Student: The target is superoxide dismutase [Cu-Zn] from Pentapetalae: MIMKLMVEINKRQIRRATGVGIKMGGLKAVAVITGGESSVKGSLQFFQEANGVTHVSGKITGLKPGLHGFHIHALGDTTNGCISTGPHFNPLKNDHGAPQDDVRHAGDLGNIVAGEDGIANVSIEDKHIPLIGQHSILGRAVVIHADPDDLGRGGHELSKTTGNAGARVGCGVIGLQSSV

The starting minibinder is: DLAKMDRQEVLVYAAQRMQYAYASGNPKKFRRFVRKLAKKFPSAEQRRVVRRLGRNFVATIEAKARRQ

Folding the sequences together gives this model.
Amino acid sequence: MIMKLMVEINKRQIRRATGVGIKMGGLKAVAVITGGESSVKGSLQFFQEANGVTHVSGKITGLKPGLHGFHIHALGDTTNGCISTGPHFNPLKNDHGAPQDDVRHAGDLGNIVAGEDGIANVSIEDKHIPLIGQHSILGRAVVIHADPDDLGRGGHELSKTTGNAGARVGCGVIGLQSSV
Amino acid sequence: DLAKMDRQEVLVYAAQRMQYAYASGNPKKFRRFVRKLAKKFPSAEQRRVVRRLGRNFVATIEAKARRQ
């Protein structure tokens, strides 16, 4: 009874917001990044605009200086650390590429850069990682790799699959963000 | 204007330029690219950021080559 009423109130509030106040798609998501035995930690926020572009922002610490492959993986399963998150999220079954390529995994977000302090300040906009619909990234994982993503251009046997980005040094499940 | 970039802006700019040169996997060609890129910055601090980032890339290239 009360749960059914709360759902109906929530539906009404969403409808009002999308009609007038929420031009941006209305959902936010978050991922808390942990590295298990590695020192990698941080958080990321995801915000989808009404035009379909998702903004990814946040701060990751504990990275070695340099570039790190940065991808959405198919499964929000961290029961075996970052290994259990599976392959890159790739619903259209494309080869791995750069974010700006026509042919890429949906999860192909390229590289983030850590300075000498081990901090990466993430700021990415992408149209292939929505928070709603058939290809929603909710419930999947974001993964940070040890090495640079070669953007599918490295000529290595792994270039067209993982970008030859190496071990998974941090990950987090992508979930709905609290309003509080 | 490169001269006005702070450390973080230099880092992001250099990373964007270097990631494509890195993809070749050729450390000699990559080192040459890094030297040319660093010379574009007028301040010693900016050039240090570029060179340090370049050394991290080279170390990764060489480590991956040894594993193969």

Tutor: All structures and binding effects here are computed rather than measured, so they may be mistaken.

Student: Does the binder bind better with alanine 23 to proline and leucine 53 to valine?

Tutor: No, it is predicted to bind far worse. The binder's Ala23, in helix 1, rests against target Arg153, and its Leu53, in helix 3, against target Gly66. The variant has no reliable placement on the target. Proline may disrupt the helix, but either substitution could be responsible. The starting design remains the baseline, the design each step builds on.

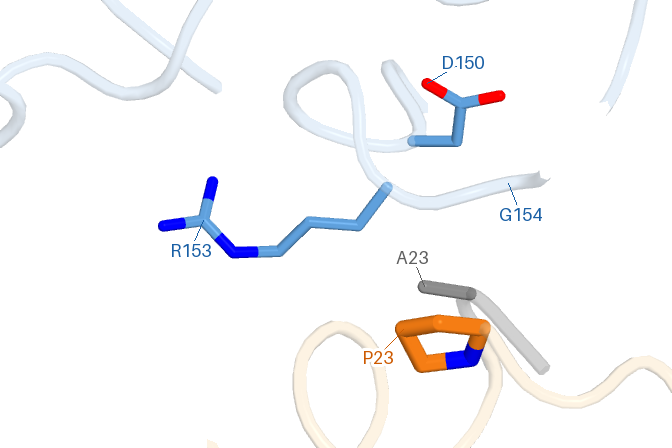
Alanine 23 to proline, overlaid on the earlier pose, with the old side chain gray, the new one orange, and target Asp150, Arg153 and Gly154 blue. In every panel, a dashed line is a polar contact in that particular model; the description keeps to bonds found in a majority of the models.

Student: Is binding gained or reduced with tyrosine 22 to arginine and glutamine 68 to tyrosine?

Tutor: Greatly reduced, in the prediction. The binder's Tyr22 lies against target Pro148, while its loop residue Gln68 only grazes target His156. No convincing complex emerges afterward. Aromatic rings pack well on proline, so losing Tyr22 is a plausible cause, though this step cannot separate the two.

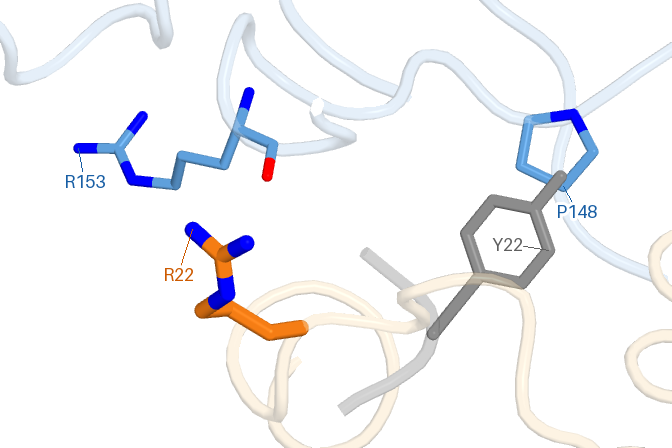
Tyrosine 22 to arginine, overlaid on the earlier pose, with target Pro148 and Arg153.

Student: Is the leucine 53 to methionine variant going to bind worse?

Tutor: Yes, worse binding is expected. Leucine sits against target Gly66, whereas methionine only brushes target Val113. The binder's Asn56 also trades its hydrogen bond to the backbone of target Pro65 for one to target Glu116. Glycine leaves its backbone exposed, and leucine's branched tip may cover that surface better than a flexible chain.

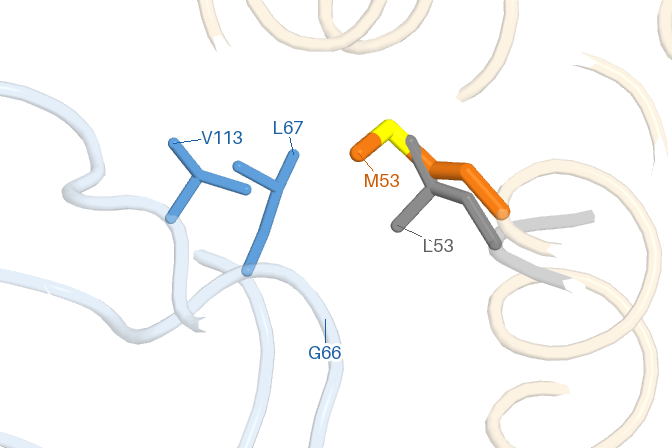
Leucine 53 to methionine, with target Gly66, Leu67 and Val113.

Student: Would phenylalanine 57 to tyrosine hurt how this binder sticks?

Tutor: Yes, it's predicted to hurt. This helix 3 ring still touches target Leu67 and Pro148, and adds a hydrogen bond to the Leu67 backbone. Helix 1 gains contacts, but binder Leu53, Asn56 and Thr60 lose interactions with target Gly66, Pro65 and Asp147, respectively. Accommodating the longer side chain may cost its neighbors their fit.

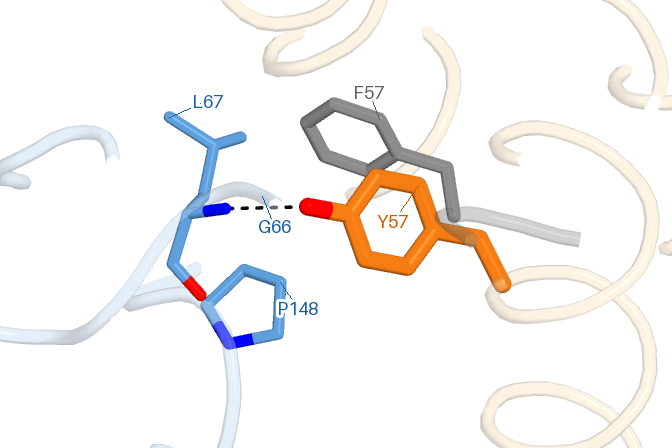
Phenylalanine 57 to tyrosine, with target Gly66, Leu67 and Pro148.

Student: Does it bind better with alanine 15 to methionine and glutamine 19 to arginine?

Tutor: No, modelled binding is far worse. In the baseline's helix 1, Ala15 nestles against target Leu67 and Val113, and Gln19 hydrogen-bonds to target Asn111 while touching target Leu151. The variant cannot be placed with confidence. Both replacements are larger, so crowding is possible at either site.

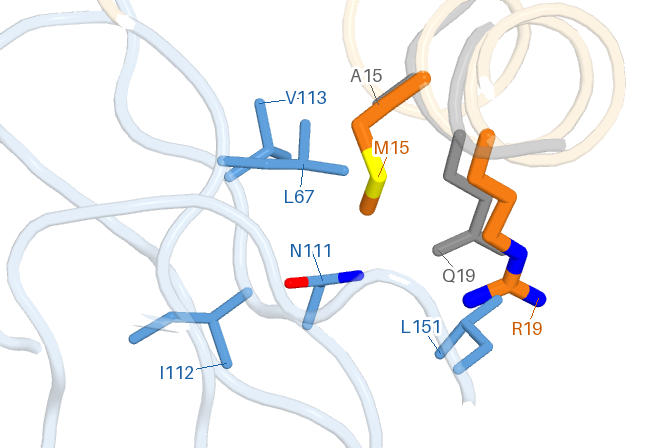
Glutamine 19 to arginine and alanine 15 to methionine, overlaid on the earlier pose, with target Leu67, Asn111, Val113 and Leu151.

Student: Is binding gained or reduced with tyrosine 22 to arginine alone?

Tutor: Predicted binding is sharply reduced. Again there is no dependable bound arrangement, so this substitution does the damage even with binder Gln68 intact. A flexible, charged side chain seems a poor replacement for the ring against target Pro148.

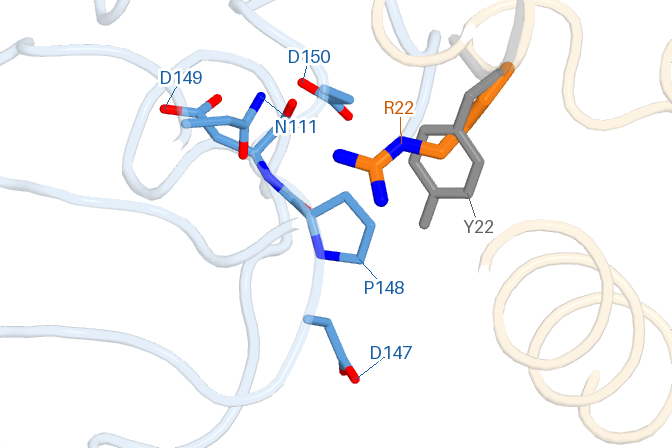
Tyrosine 22 to arginine, overlaid on the earlier pose, with target Asn111, Asp147, Pro148 and Asp150.

Student: Is a variant with alanine 15 to methionine and arginine 52 to lysine going to bind worse?

Tutor: Yes, far worse, by the computation. Binder Arg52 originally leans on target Glu116 from helix 3, but the variant's position is too uncertain to assign contacts. Lysine keeps the positive charge, and both variants carrying Met15 fare badly. That suggests too much bulk against target Leu67 and Val113, although Met15 is not tested alone.

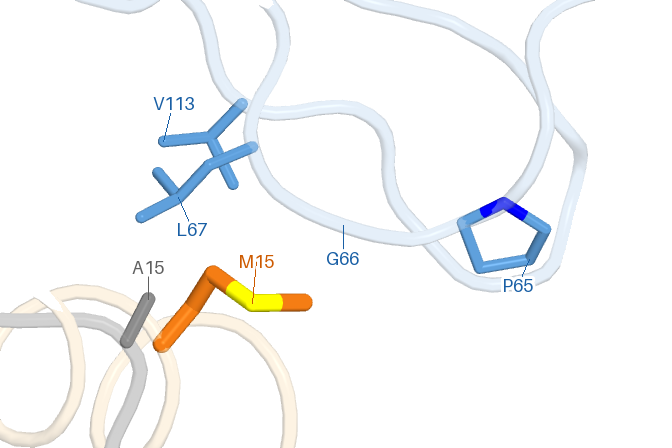
Alanine 15 to methionine, with target Pro65, Gly66, Leu67 and Val113.

Student: Would leucine 11 to phenylalanine and lysine 64 to arginine hurt binding?

Tutor: Yes, they're expected to hurt. In helix 1, Leu11 touches target Val113 and Gly115; phenylalanine keeps Gly115 but exchanges Val113 for target Pro65, Gly66 and Glu116. In helix 3, arginine retains lysine's hydrogen bond to the backbone of target Asn164 but loses the salt bridge to target Asp147. The binder shifts, gaining other contacts on helix 1 and losing some on helix 3. Either larger side chain might drive that movement.

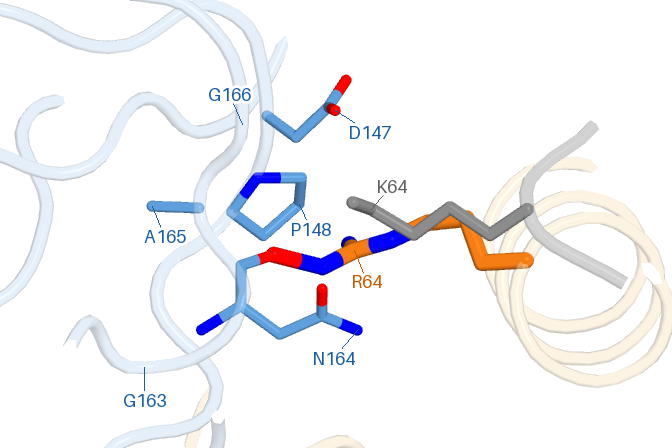
Lysine 64 to arginine, with target Asp147, Pro148 and Asn164.

Student: Does it bind better with glutamine 19 to methionine and threonine 60 to lysine?

Tutor: No, the prediction is far worse, with no trustworthy docking arrangement. Methionine cannot reproduce glutamine's hydrogen bond to target Asn111, and lysine may be too long where Thr60, in helix 3, meets target Asp147 and Pro148. Their effects cannot be separated. The baseline is still the starting design.

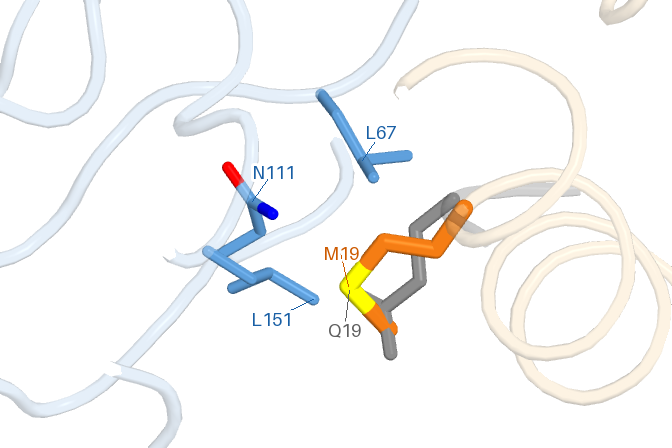
Glutamine 19 to methionine, overlaid on the earlier pose, with target Leu67, Asn111 and Leu151.

Student: Is binding gained or reduced with valine 12 to glutamine and lysine 39 to arginine?

Tutor: Gained, in the prediction, and both enter the baseline. Val12, in helix 1, hardly reaches target Val113, whereas the longer, polar glutamine hydrogen-bonds to the backbone of target Asn121. Position 39, in helix 2, makes no lasting target contact either way. Binder Tyr20 and Tyr22 gain some packing, while its Leu11 and Leu53 lose some. The new hydrogen bond is a plausible explanation, but neither substitution is isolated.

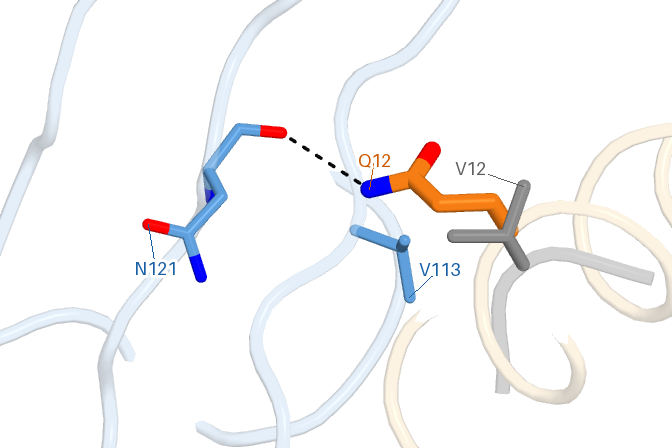
Valine 12 to glutamine, with target Val113 and Asn121.

Student: Is a variant with asparagine 56 to histidine and alanine 59 to arginine going to bind worse?

Tutor: No, it's predicted to bind better, and both helix 3 substitutions carry forward. In this baseline Asn56 touches target Pro65 and hydrogen-bonds to target Glu116, and histidine does the same. Position 59 has no stable target partner before or after. Binder Leu53 regains target Gly66, while binder Tyr20 leaves target Ala98. These contacts don't clearly explain the gain.

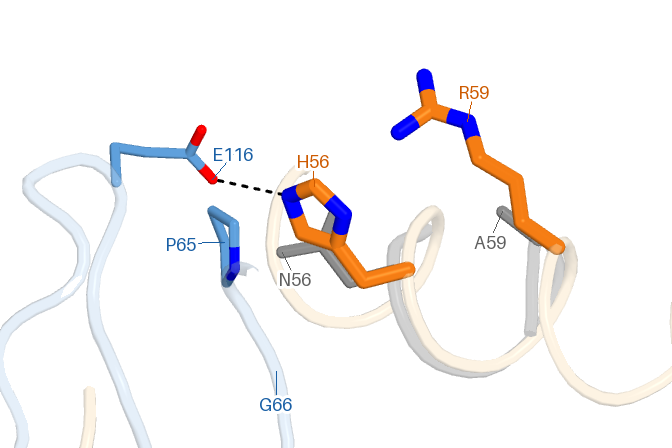
Asparagine 56 to histidine and alanine 59 to arginine, with target Pro65, Gly66 and Glu116.

Student: Would histidine 56 to methionine hurt how it sticks?

Tutor: Yes, it's predicted to hurt badly. Methionine still meets target Pro65 but gives up the hydrogen bond to target Glu116. Binder Arg52 gains a salt bridge to that glutamate, while binder Leu53 slips off target Gly66. Position 56 seems to need a hydrogen-bond donor as well as packing.

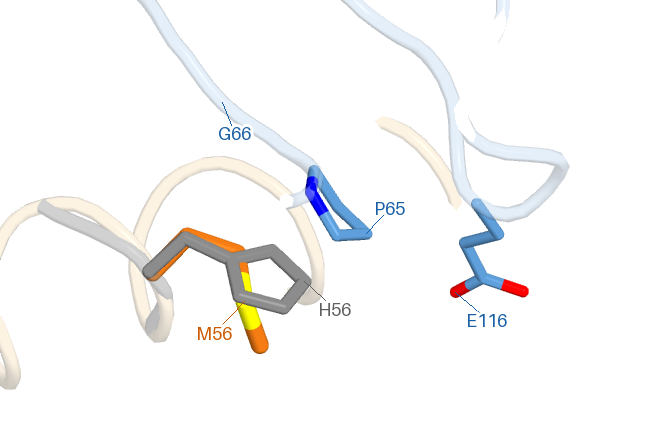
Histidine 56 to methionine, with target Pro65, Gly66 and Glu116.

Student: Does it bind better with alanine 23 to leucine and leucine 53 to methionine?

Tutor: No, computed binding is far worse. Binder Leu23 keeps target Arg153 and adds Asp150, and binder Met53 keeps target Gly66 and adds Val113. However, the binder's Phe57 loses target Pro148, and its Thr60 loses target Asp147. Extra local packing may disturb the fit farther along the interface, though each substitution's share is unclear.

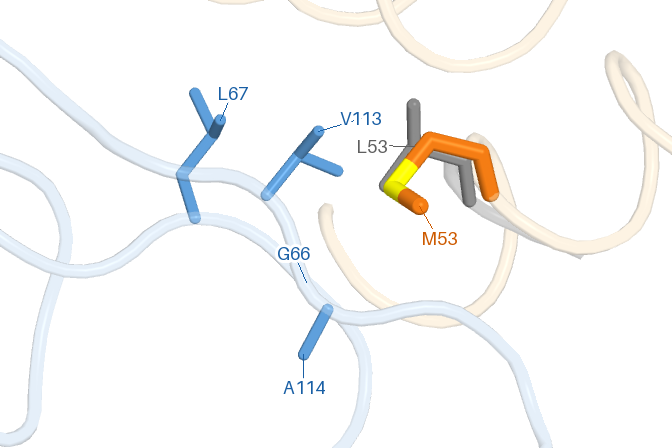
Leucine 53 to methionine, with target Gly66, Leu67, Val113 and Ala114.

Student: Is binding gained or reduced with glutamine 12 to arginine and alanine 23 to glycine?

Tutor: Reduced, as modelled. In this baseline Gln12 only skims target Val113 and Asn121, and arginine skims just Val113. Glycine turns alanine's packing against target Arg153 into a faint touch on Arg153 and Gly154. Removing the methyl group may loosen both that contact and the helix, but the arginine could contribute too.

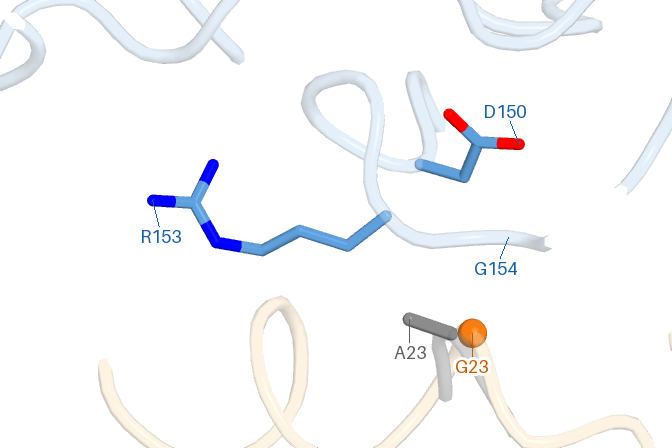
Alanine 23 to glycine, with target Asp150, Arg153 and Gly154.

Student: Is the variant with only leucine 53 to valine going to bind worse?

Tutor: Yes, far worse binding is predicted. Leucine reaches target Gly66, but valine holds no consistent target contact, and binder Leu11 regaining target Gly115 does not compensate. Valine is shorter and less favorable in a helix, and either property could matter.

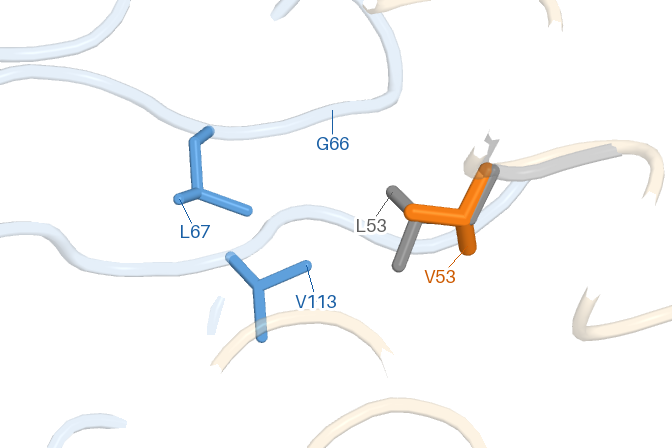
Leucine 53 to valine, with target Gly66, Leu67 and Val113.

Student: Would phenylalanine 57 to asparagine hurt binding?

Tutor: No, it's actually predicted to help, and it joins the baseline. Asparagine gives up target Pro148 but stays against target Leu67 and hydrogen-bonds to its backbone. Binder Leu11 and Ala23 pick up target Gly115 and Asp150, respectively, while binder Ala15 loses Leu67. Tyrosine also bonds to that backbone, in an earlier baseline, yet fares worse. The compact amide may supply the bond without displacing its helix 3 neighbors.

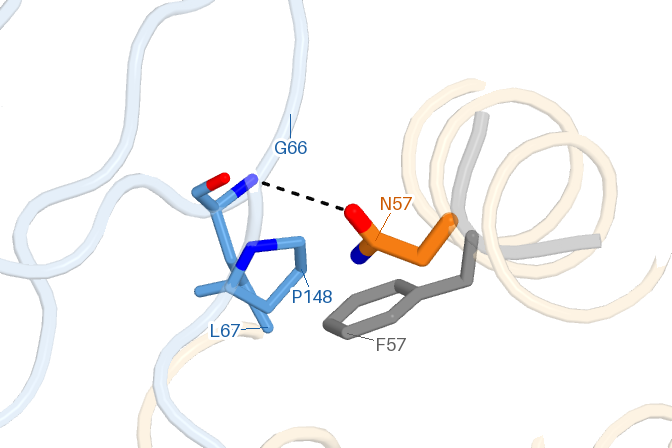
Phenylalanine 57 to asparagine, with target Gly66, Leu67 and Pro148.

Student: Does it bind better with glutamine 12 to phenylalanine and threonine 60 to asparagine?

Tutor: No, it's expected to bind worse. Here binder Gln12 hydrogen-bonds to the backbone of target Asn121, while phenylalanine finds no regular partner. Binder Asn60 keeps threonine's contact with target Pro148 but not Asp147. Either loss may outweigh a new hydrogen bond between binder Gln68 and target His156.

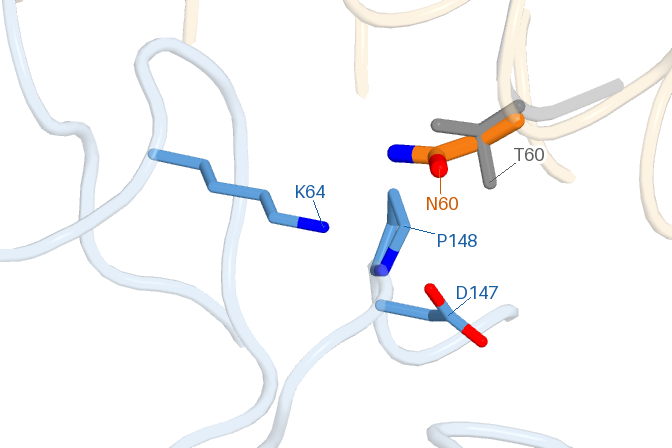
Threonine 60 to asparagine, with target Lys64, Asp147 and Pro148.

Student: Which design is best overall?

Tutor: The current baseline, carrying valine 12 to glutamine, lysine 39 to arginine, asparagine 56 to histidine, phenylalanine 57 to asparagine and alanine 59 to arginine. It is predicted to bind far better than the start, with a confidently modelled interface: DLAKMDRQEVLQYAAQRMQYAYASGNPKKFRRFVRKLARKFPSAEQRRVVRRLGRHNVRTIEAKARRQ

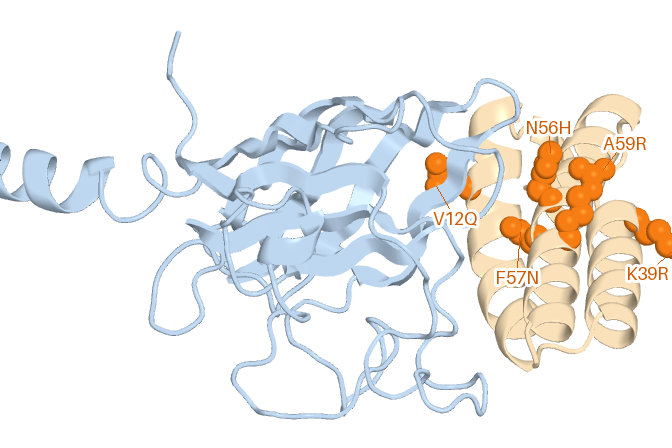
The whole final complex, with the target pale blue, the binder pale orange and side chains that differ from the start as orange spheres.

Student: What does this target want from a binder?

Tutor: The predictions favor two helices combining close packing with well-placed polar groups. On binder helix 1, that means hydrophobic Leu11 and small Ala15 against target Val113, aromatic Tyr22 on target Pro148, and small Ala23 by target Arg153. The binder's Gln8 and Gln12 offer hydrogen bonds to target Asn121, its Gln19 to target Asn111, and its Tyr20 to target Gln100, though positions 8 and 20 are never varied.

On binder helix 3, they favor leucine at 53 over target Gly66, a donor such as histidine at 56 for target Glu116, and a compact amide at 57 for the backbone of target Leu67. Binder Thr60 and Lys64 meet target Asp147 through packing and a salt bridge, respectively.

They disfavor arginine at binder position 22, valine or methionine at 53, methionine at 56 and tyrosine at 57. Paired substitutions also suggest, less certainly, avoiding bulk at 15 and replacements for Gln19, Ala23 or Thr60. An added contact is best judged alongside what the rest of the interface gives up.